# Minibinder variants against a Fur family transcriptional regulator

Target sequence: MLISQNSPDKPHNHNHCIQNALNEARALCQKQGVNLTPLREKILTIVWKNQQPIGAYDILAKLANQEAHRAQPPTVYRILGFLQKHGLVHKLPSINSYIGCSNPSVHAENSHWGCFFICNNCRTTIEVDSSEVTSSIQSCASRYDFSLSSSPIELTGLCHTCSNNKPSHD

Starting binder sequence: MDLSPRQVRVALRRHLKDAERQIRELKEEAPNPTPEDRVKMLAWFLEQAKDRRVRRRFLESGVWRLLADPDDPAVQAFVARALAAQ

The two are predicted to dock like this:
């Protein structure tokens, strides 16, 4: 529900969703026998608190504001790789950014790749969590005897706000 | 900050060594960054040097070329602006 937190109760629901996501992340890491260290948690929280996809250097900037010890770029990328591997975040290659995974337990088992709508103007991103869409894509892949990778599907366009604000020129 | 010339040399050597090590690690952890990301990486490494003379010498050293294509117009524009600001 990270994308839908733009409503009037956004700040309250945003904090509640992050708390639940952190609890799920800790449980998932414990189940997998890996350690969600304090820095891993901080970076995960930064990604989930951001309502839009966030790049590594914006994460670095936010960490610098919160830490006496300054995290270095390789460490941030290594941690983002860990979070991606364990299904806690998605990397969106088209905009070289990361977004929190809305259903980590499903993605951690590598049973479901993400599908995303990305606004070309403001980077608003919607995770499409629809079994109908997923089933249709799987069916098409099967018909062409094609094995889909676990990489996310990214579809670009304009969100409602940006579509209404764009000048109409024919 | 009023660093002596010797303190500037020491700070520069440390900055260059740290930057070069981190760039080598970045090539492993984040292969094929976009041109925009390369400029952001350059800006980050430059910002780590607090003294303007260290920042200027870092730019003049050319170590940043390990990170970014010197022929990229965005990189050229950034480096030119950053040098003028020091």
């Amino acid at each position: 529900m990270l994308i839908s937190q733009n409503s009037p109760d956004k700040p309250h629901n945003h904090n509640h969703c992050i708390q639940n996501a952190l609890n799920e992340a800790r449980a998932l890491c414990q189940k997998q026998g890996v350690n969600l260290t304090p820095l891993r948690e901080k970076i995960l929280t930064i990604v989930w608190k951001n309502q839009q996809p966030i790049g590594a250097y914006d994460i670095l900037a936010k960490l610098a504001n919160q830490e006496a010890h300054r995290a270095q770029p390789p460490t941030v990328y290594r941690i983002l790789g860990f979070l991606q591997k364990h299904g806690l975040v998605h990397k969106l290659p088209s905009i070289n950014s990361y977004i929190g995974c809305s259903n980590p337990s499903v993605h951690a088992e590598n049973s479901h790749w993400g599908c995303f709508f990305i606004c070309n103007n403001c980077r608003t991103t919607i995770e499409v969590d629809s079994s109908e869409v997923t089933s249709s894509i799987q069916s098409c892949a099967s018909r062409y005897d094609f094995s889909l990778s676990s990489s996310p599907i990214e579809l670009t366009g304009l969100c409602h706000t940006c579509s209404n604000n764009k000048p109409s020129h024919d | 900050m009023d660093l002596s010339p010797r303190q500037v040399r020491v700070a520069l050597r440390r900055h260059l060594k740290d930057a070069e090590r981190q760039i080598r690690e970045l090539k492993e952890e984040a292969p094929n960054p976009t041109p925009e990301d390369r400029v952001k990486m350059l800006a980050w490494f430059l910002e780590q040097a607090k003294d303007r003379r260290v920042r200027r010498r870092f730019l003049e050293s050319g170590v940043w070329r390990l990170l970014a294509d010197p022929d990229d117009p965005a990189v050229q524009a950034f480096v030119a602006r950053a040098l003028a600001a020091q």

The target was a Fur family transcriptional regulator from Endozoicomonadaceae, and the binder was an 86-residue minibinder. The site on the target comprised the helical residues A56, Y57, L60, P73, P74, Y77 and R78, the loop residues A71 and Q72, and the strand residue N96.

In helix 1 of the starting binder, Q22 lay against target Q72 and P74, E25 against target P74, and L26 against target P73, P74 and Y77, while E29 formed a salt bridge with target R78. In the following loop, binder A30 touched target Y77. From helix 2 of the binder, D37 hydrogen-bonded to target N96, K40 rested on target Y57, M41 met target Y57 and Y77, and W44 spanned target Y57, L60, Q72 and P73.

All structures and effects on binding were computed, not measured. Each trial placed its mutations in the best design so far, called the reference, and was compared with it. Mutations always refer to the binder.

## The helices facing target N96 and R78

Trial 1. For D37→H, predicted binding to the target was much lower than for the starting design. The aspartate in helix 2 had hydrogen-bonded to target N96, and with histidine there the binder could not be placed reliably on the target. A bulkier, mostly neutral ring probably could not reproduce the geometry of a short carboxylate. The starting design remained the reference.

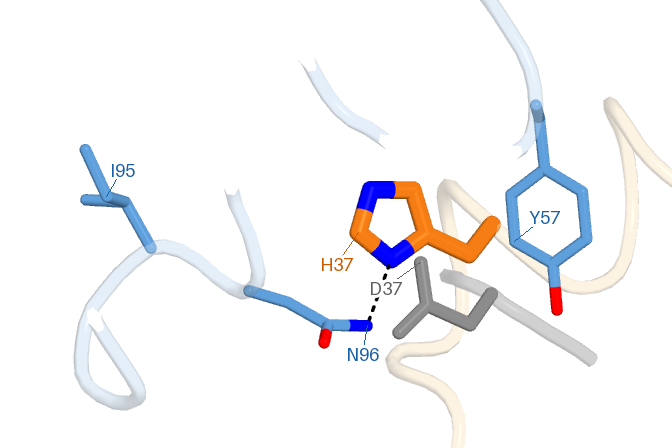
Binder D37→H beside target Y57, I95 and N96, with the old side chain in gray, the new one in orange and target residues in blue. In every panel, a dashed line is a polar contact in that particular model; the text goes by what most predictions agree on, which may be fewer bonds.

Trial 2. It seemed that L26→V and E29→A, placed together in the reference, were favorable to predicted binding. Valine kept the leucine's contacts with target P73, P74 and Y77 using a smaller hydrophobic side chain. Alanine gave up the glutamate's packing and salt bridge with target R78 and lay against target Y77 instead. In this variant, binder E25 paired with target R78, and binder K40 with target D58. Smaller side chains may have let helix 1 settle more comfortably, though neither mutation could be credited alone. Both were carried forward.

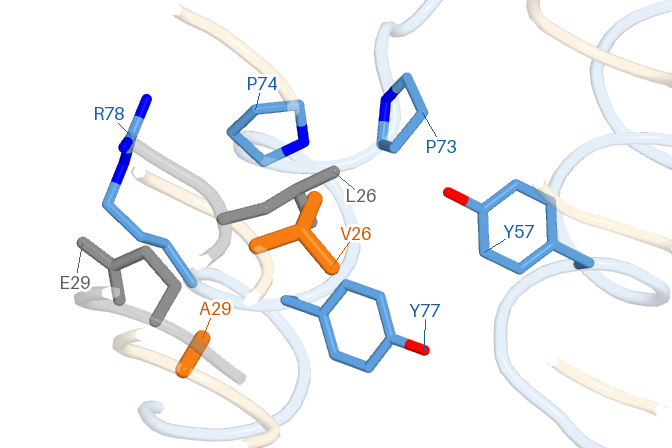
Binder L26→V and E29→A with target Y57, P73, P74, Y77 and R78.

Trial 3. With E25→G, the binder was expected to hold the target less avidly. The glutamate had leaned on target P74 and supplied the salt bridge to target R78; the glycine variant gave no dependable bound structure. Glycine has no side chain for either role and also tends to loosen helices, so either effect could have contributed. The reference kept E25.

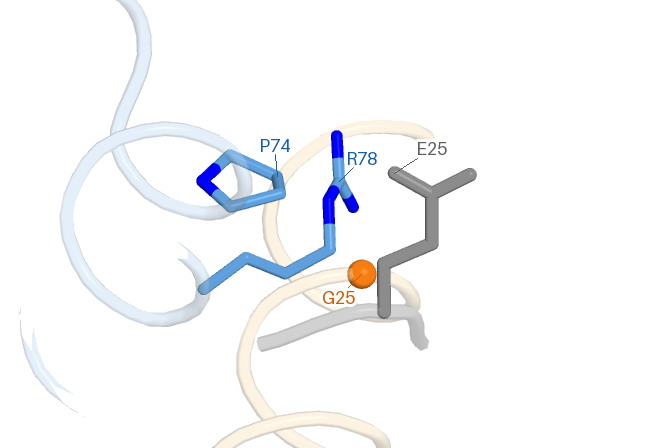
Binder E25→G near target P74 and R78.

## The surface around target Y57 and Q72

Trial 4. The bottom line on D37→Q with K40→D was far poorer predicted binding. In the reference, binder D37 had touched and hydrogen-bonded to target N96, while binder K40 had lain along target Y57 and paired with target D58. The variant's position on the target was uncertain. An aspartate near target D58 could have been repelled, and glutamine changed both length and charge at position 37, but the two effects were not separated. Neither mutation was kept.

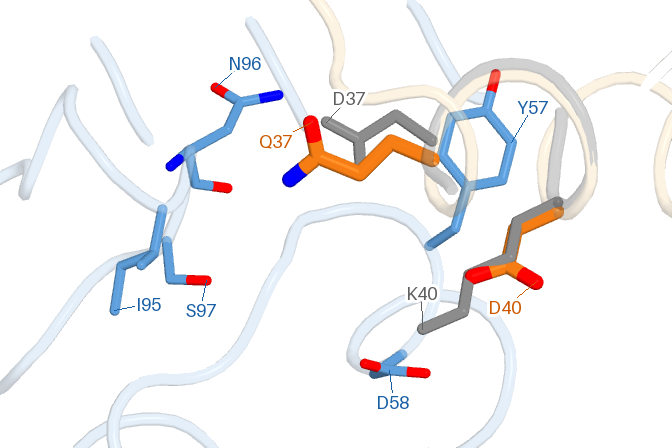
Binder D37→Q and K40→D, laid onto the earlier design's pose, with target Y57, D58, I95, N96 and S97.

Trial 5. On Q22→K with D37→E, the computed call was far worse. Binder Q22 had sat against target Q72 and P74, and binder D37 had bonded to target N96, but no trustworthy arrangement emerged for their replacements. Keeping a negative charge at position 37 was not enough in this pairing. The glutamate may have been too long, or the lysine may have been poorly accommodated. The reference stood.

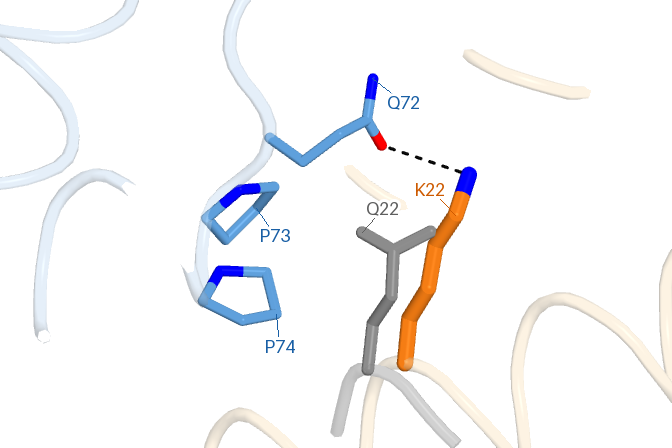
Binder Q22→K with target Q72, P73 and P74.

Trial 6. In terms of predicted binding, K40→F was a large step backward from the reference. Lysine had offered a flexible hydrocarbon stem to target Y57 and a positive tip to target D58. Although phenylalanine can stack with tyrosine, this variant found no convincing fit. A rigid, uncharged ring was apparently a poor substitute, and it was dropped.

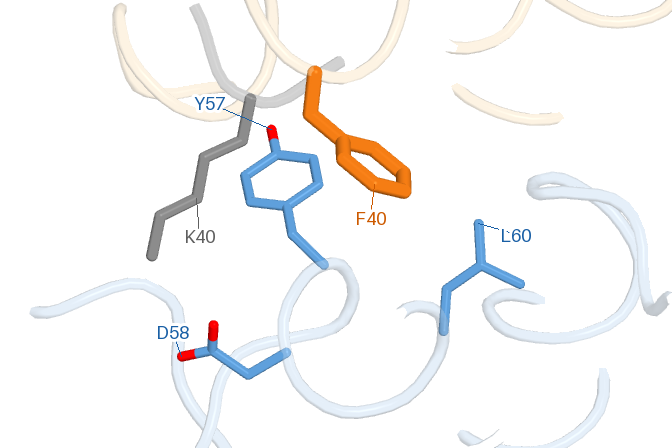
Binder K40→F beside target Y57, D58 and L60.

Trial 7. For R21→M with W44→L, modelled binding was much lower. Binder R21, in helix 1, had only grazed target Q72, whereas binder W44 had covered target Y57, L60, Q72 and P73. The new contacts could not be assigned with confidence. Loss of the broad indole ring was the likelier cause, since leucine covers much less surface, but neither mutation was tested alone. Both were left behind.

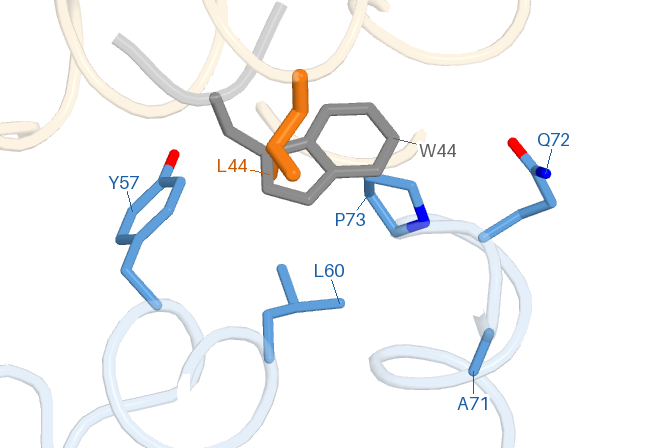
Binder W44→L among target Y57, L60, A71, Q72 and P73.

Trial 8. Placed in the reference, Q22→F appeared strongly unfavorable to predicted binding. The glutamine had fitted against target Q72 and P74, where a loop leads into a helix, and the phenylalanine variant had no well-defined binding mode. The ring may have been too wide and stiff for a spot that had held a slender, neutral amide. Q22 stayed.

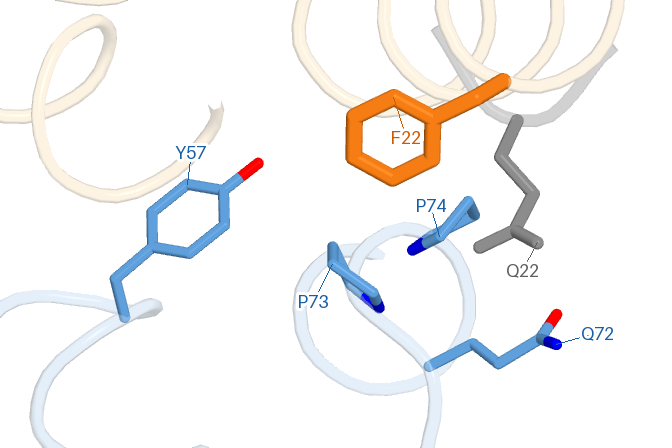
Binder Q22→F with target Y57, Q72, P73 and P74.

Trial 9. With Q22→Y, the binder was predicted to engage the target far less avidly. Again, no reliable arrangement replaced the glutamine's contacts with target Q72 and P74. Adding a hydroxyl to the ring brought no rescue, which suggested a problem of shape more than a simple lack of polarity. The reference was unchanged.

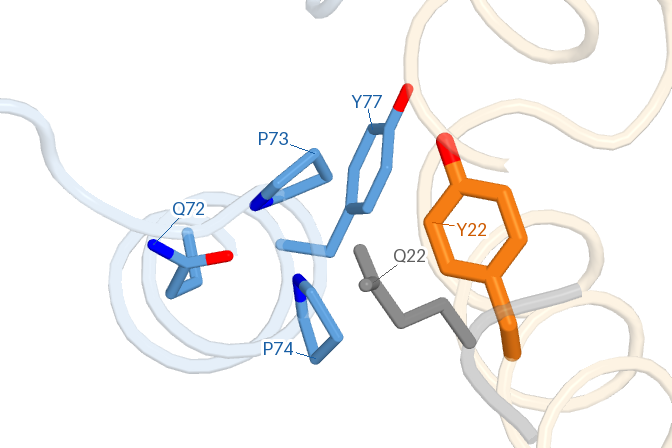
Binder Q22→Y with target Q72, P73, P74 and Y77.

## The connecting loop and its flanking helices

Trial 10. For A30→F, the bottom line was much poorer computed binding. Alanine had set its methyl group against target Y77, and the phenylalanine variant could not be positioned with any certainty. The binder loop probably passed too close to that tyrosine to admit a large side chain at this position. A30 was retained.

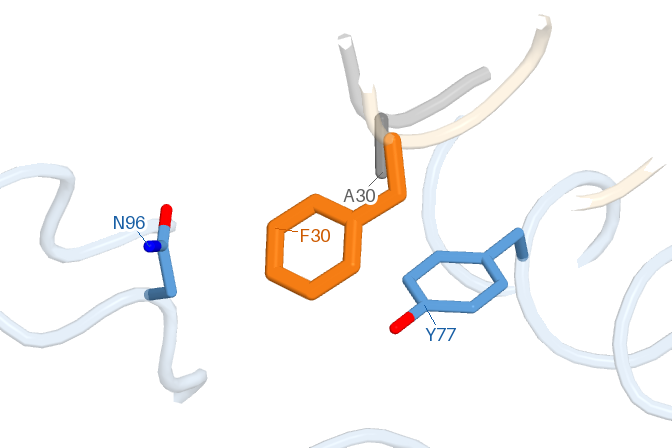
Binder A30→F near target Y77 and N96.

Trial 11. The call on K40→N was far worse predicted binding. The lysine's packing against target Y57 and salt bridge to target D58 gave way to an unresolved interface. Asparagine is polar but short and neutral. Like aspartate and phenylalanine before it, it lacked lysine's combination of flexible reach and positive charge, though these trials did not show which property mattered more. The reference kept K40.

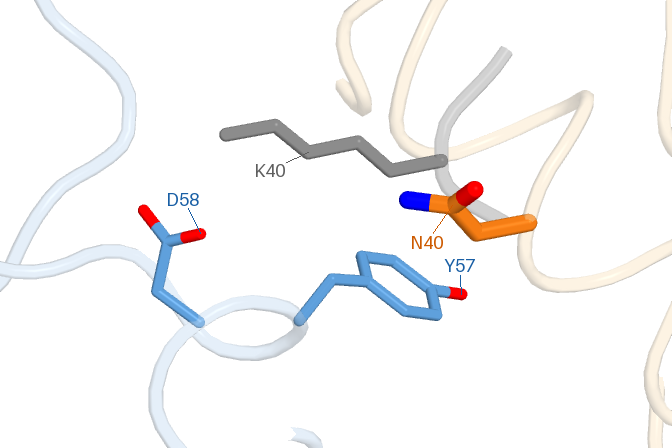
Binder K40→N beside target Y57 and D58.

Trial 12. In terms of modelled binding, P33→I was a large improvement over the reference. The loop proline had only brushed target N96, while isoleucine lay against target Y77. Nearby contacts changed too: binder T34 now touched and hydrogen-bonded to target N96, and binder D37 gained packing against target Y57. Replacing proline may have freed the backbone to reposition the loop while adding hydrophobic surface for the tyrosine. The salt bridge between binder K40 and target D58 was lost, so that pairing seemed dispensable in this arrangement. The variant became the reference.

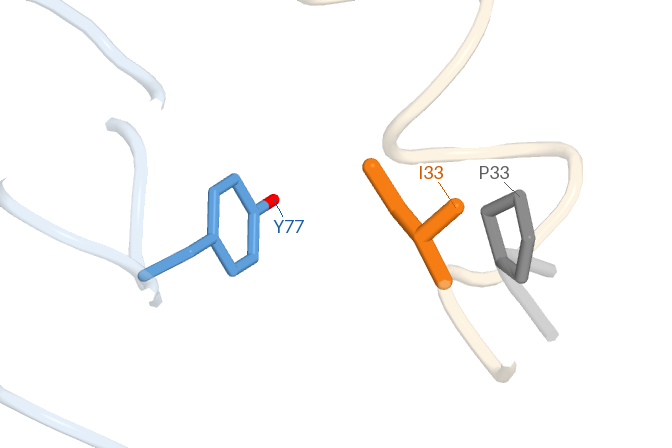
Binder P33→I with target Y77, the old binder laid onto the new pose.

Trial 13. For V26→R with Q48→R, predicted binding was far lower than for the new reference. Binder V26 had nestled against target P74 and Y77, while binder Q48, in helix 2, had made no lasting contact. The variant yielded no credible complex. A long, charged side chain in the valine's compact hydrophobic spot was the more plausible cause, although a contribution from position 48 could not be excluded. Neither mutation went forward.

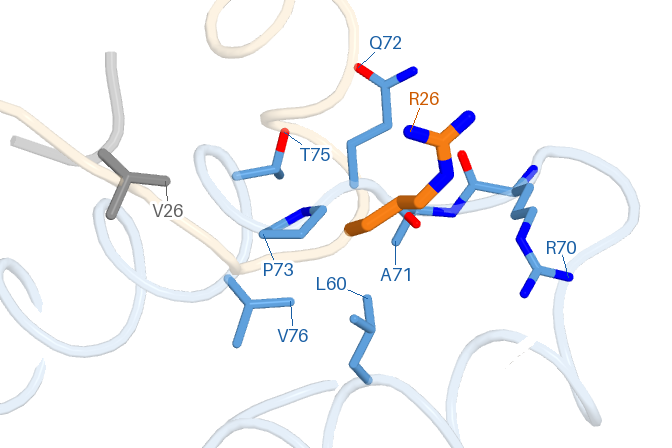
Binder V26→R, laid onto the earlier design's pose, with target L60, R70, A71, Q72, P73, T75 and V76.

Trial 14. It seemed that A30→I and I33→W, introduced together, were strongly unfavorable to computed binding. Both original residues had touched target Y77, and with both enlarged the binder had no clear placement. Crowding around the tyrosine was a reasonable inference, consistent with A30→F, but the share of each mutation was unknown. The reference was retained.

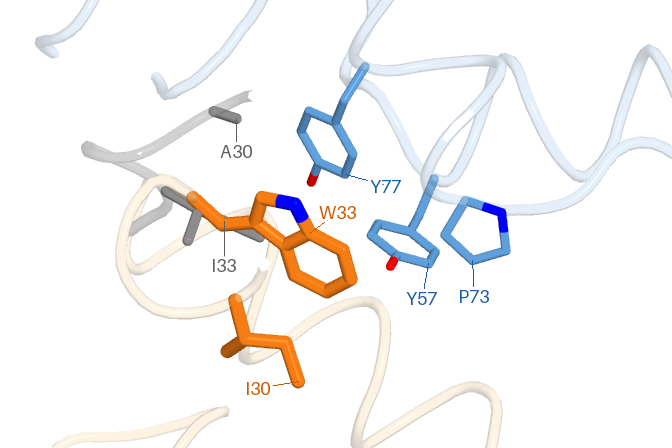
Binder A30→I and I33→W, laid onto the earlier design's pose, with target Y57, P73 and Y77.

Trial 15. With I33→L, the binder was expected to bind much less avidly. Leucine still met target Y77, but binder A30 lost its contact with that ring, and binder D37 no longer rested against target Y57. Binder E25 gained packing and a hydrogen bond with target T75, and binder W44 gained a hydrogen bond to target Q72, yet these did not compensate. Leucine and isoleucine are isomers, so branching next to the backbone may have been what held the loop in a suitable position. I33 stayed.

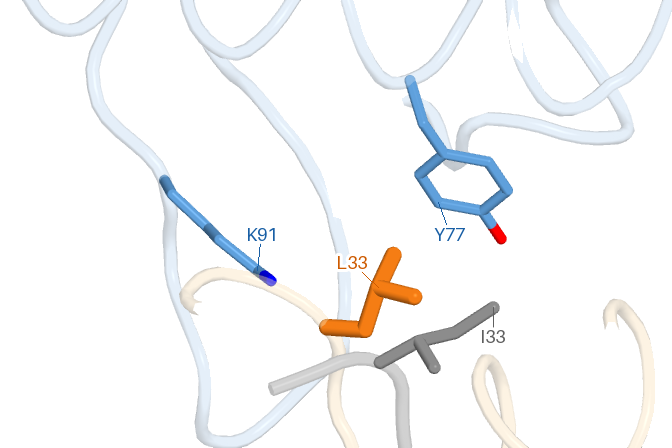
Binder I33→L near target Y77 and K91.

Trial 16. The bottom line on E25→N with D37→N was far poorer predicted binding. Binder E25 had lain against target R78 in a salt bridge, and binder D37 had touched target Y57 while hydrogen-bonding to target Y77 and N96. With neutral amides at both positions, the bound geometry was uncertain. Asparagine nearly matches aspartate in size, which hinted at a role for the carboxylate at position 37, but losing the salt bridge at position 25 could also have been responsible. Both acidic residues were kept.

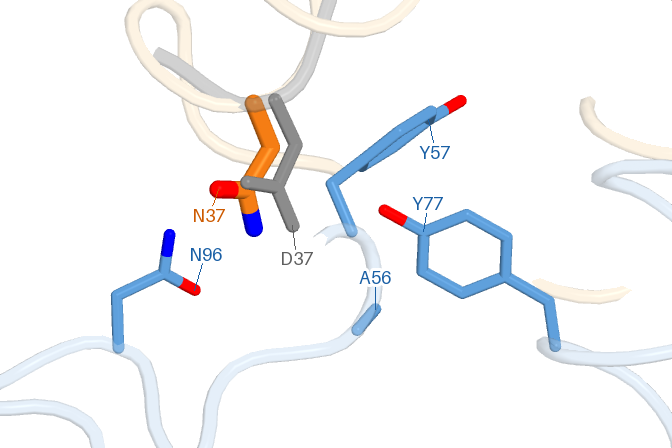
Binder D37→N, laid onto the earlier design's pose, with target A56, Y57, Y77 and N96.

## The binder loop around position 68

Trial 17. On A68→E, the computed call was better. Neither the alanine nor the glutamate made a persistent contact with the target, so the contacts did not explain the gain. The mutation was carried forward.

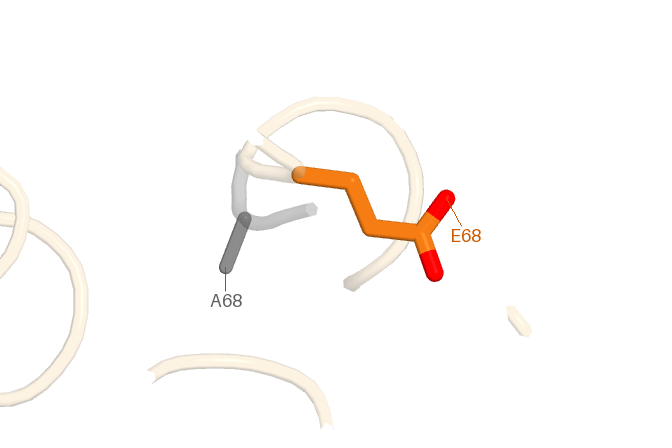
Binder A68→E, with no target residue close enough to be drawn.

## The interface as a whole

The best design overall carried L26→V, E29→A, P33→I and A68→E. Its predicted binding was far better than that of the starting design, and its interface was modelled with confidence.

Final binder sequence: MDLSPRQVRVALRRHLKDAERQIREVKEAAPNITPEDRVKMLAWFLEQAKDRRVRRRFLESGVWRLLEDPDDPAVQAFVARALAAQ

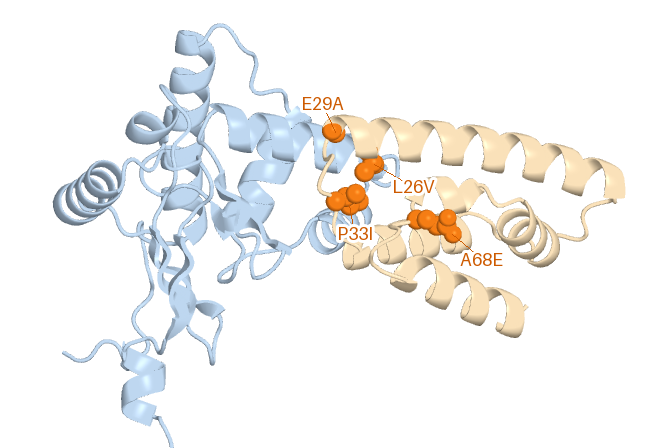
The whole final complex, with the target in pale blue, the binder in pale orange and the side chains that differ from the start as orange spheres.

The predictions favored a binder that surrounded target Y77 with compact hydrophobic side chains: valine at binder position 26, which also met target P73 and P74, alanines at 29 and 30, and isoleucine at 33. Beside this cluster, binder M41 covered target Y57 and P73, the broad ring of binder W44 covered target L60, Q72 and P73, and the long, flexible binder K40 lay along target Y57.

Around that packing, the favored polar groups were a neutral glutamine at binder position 22 against target Q72 and P74, a glutamate at 25 paired with target R78, a threonine at 34 bonded to target N96, and a short aspartate at 37 bonded to target Y77 and N96. Glutamate at 68 was also preferred, for no reason visible at the interface.

Taken singly, the changes that the predictions argued against were aromatic rings at binder positions 22, 30 and 40, glycine at 25, leucine at 33, histidine at 37 and asparagine at 40. Lysine at 22, asparagine at 25, arginine at 26, isoleucine at 30, tryptophan at 33, aspartate at 40, leucine at 44 and the other replacements at 37 were disfavored as members of pairs, so the case against each was less certain. Near target Y77, the predictions favored a precise side-chain shape over added bulk.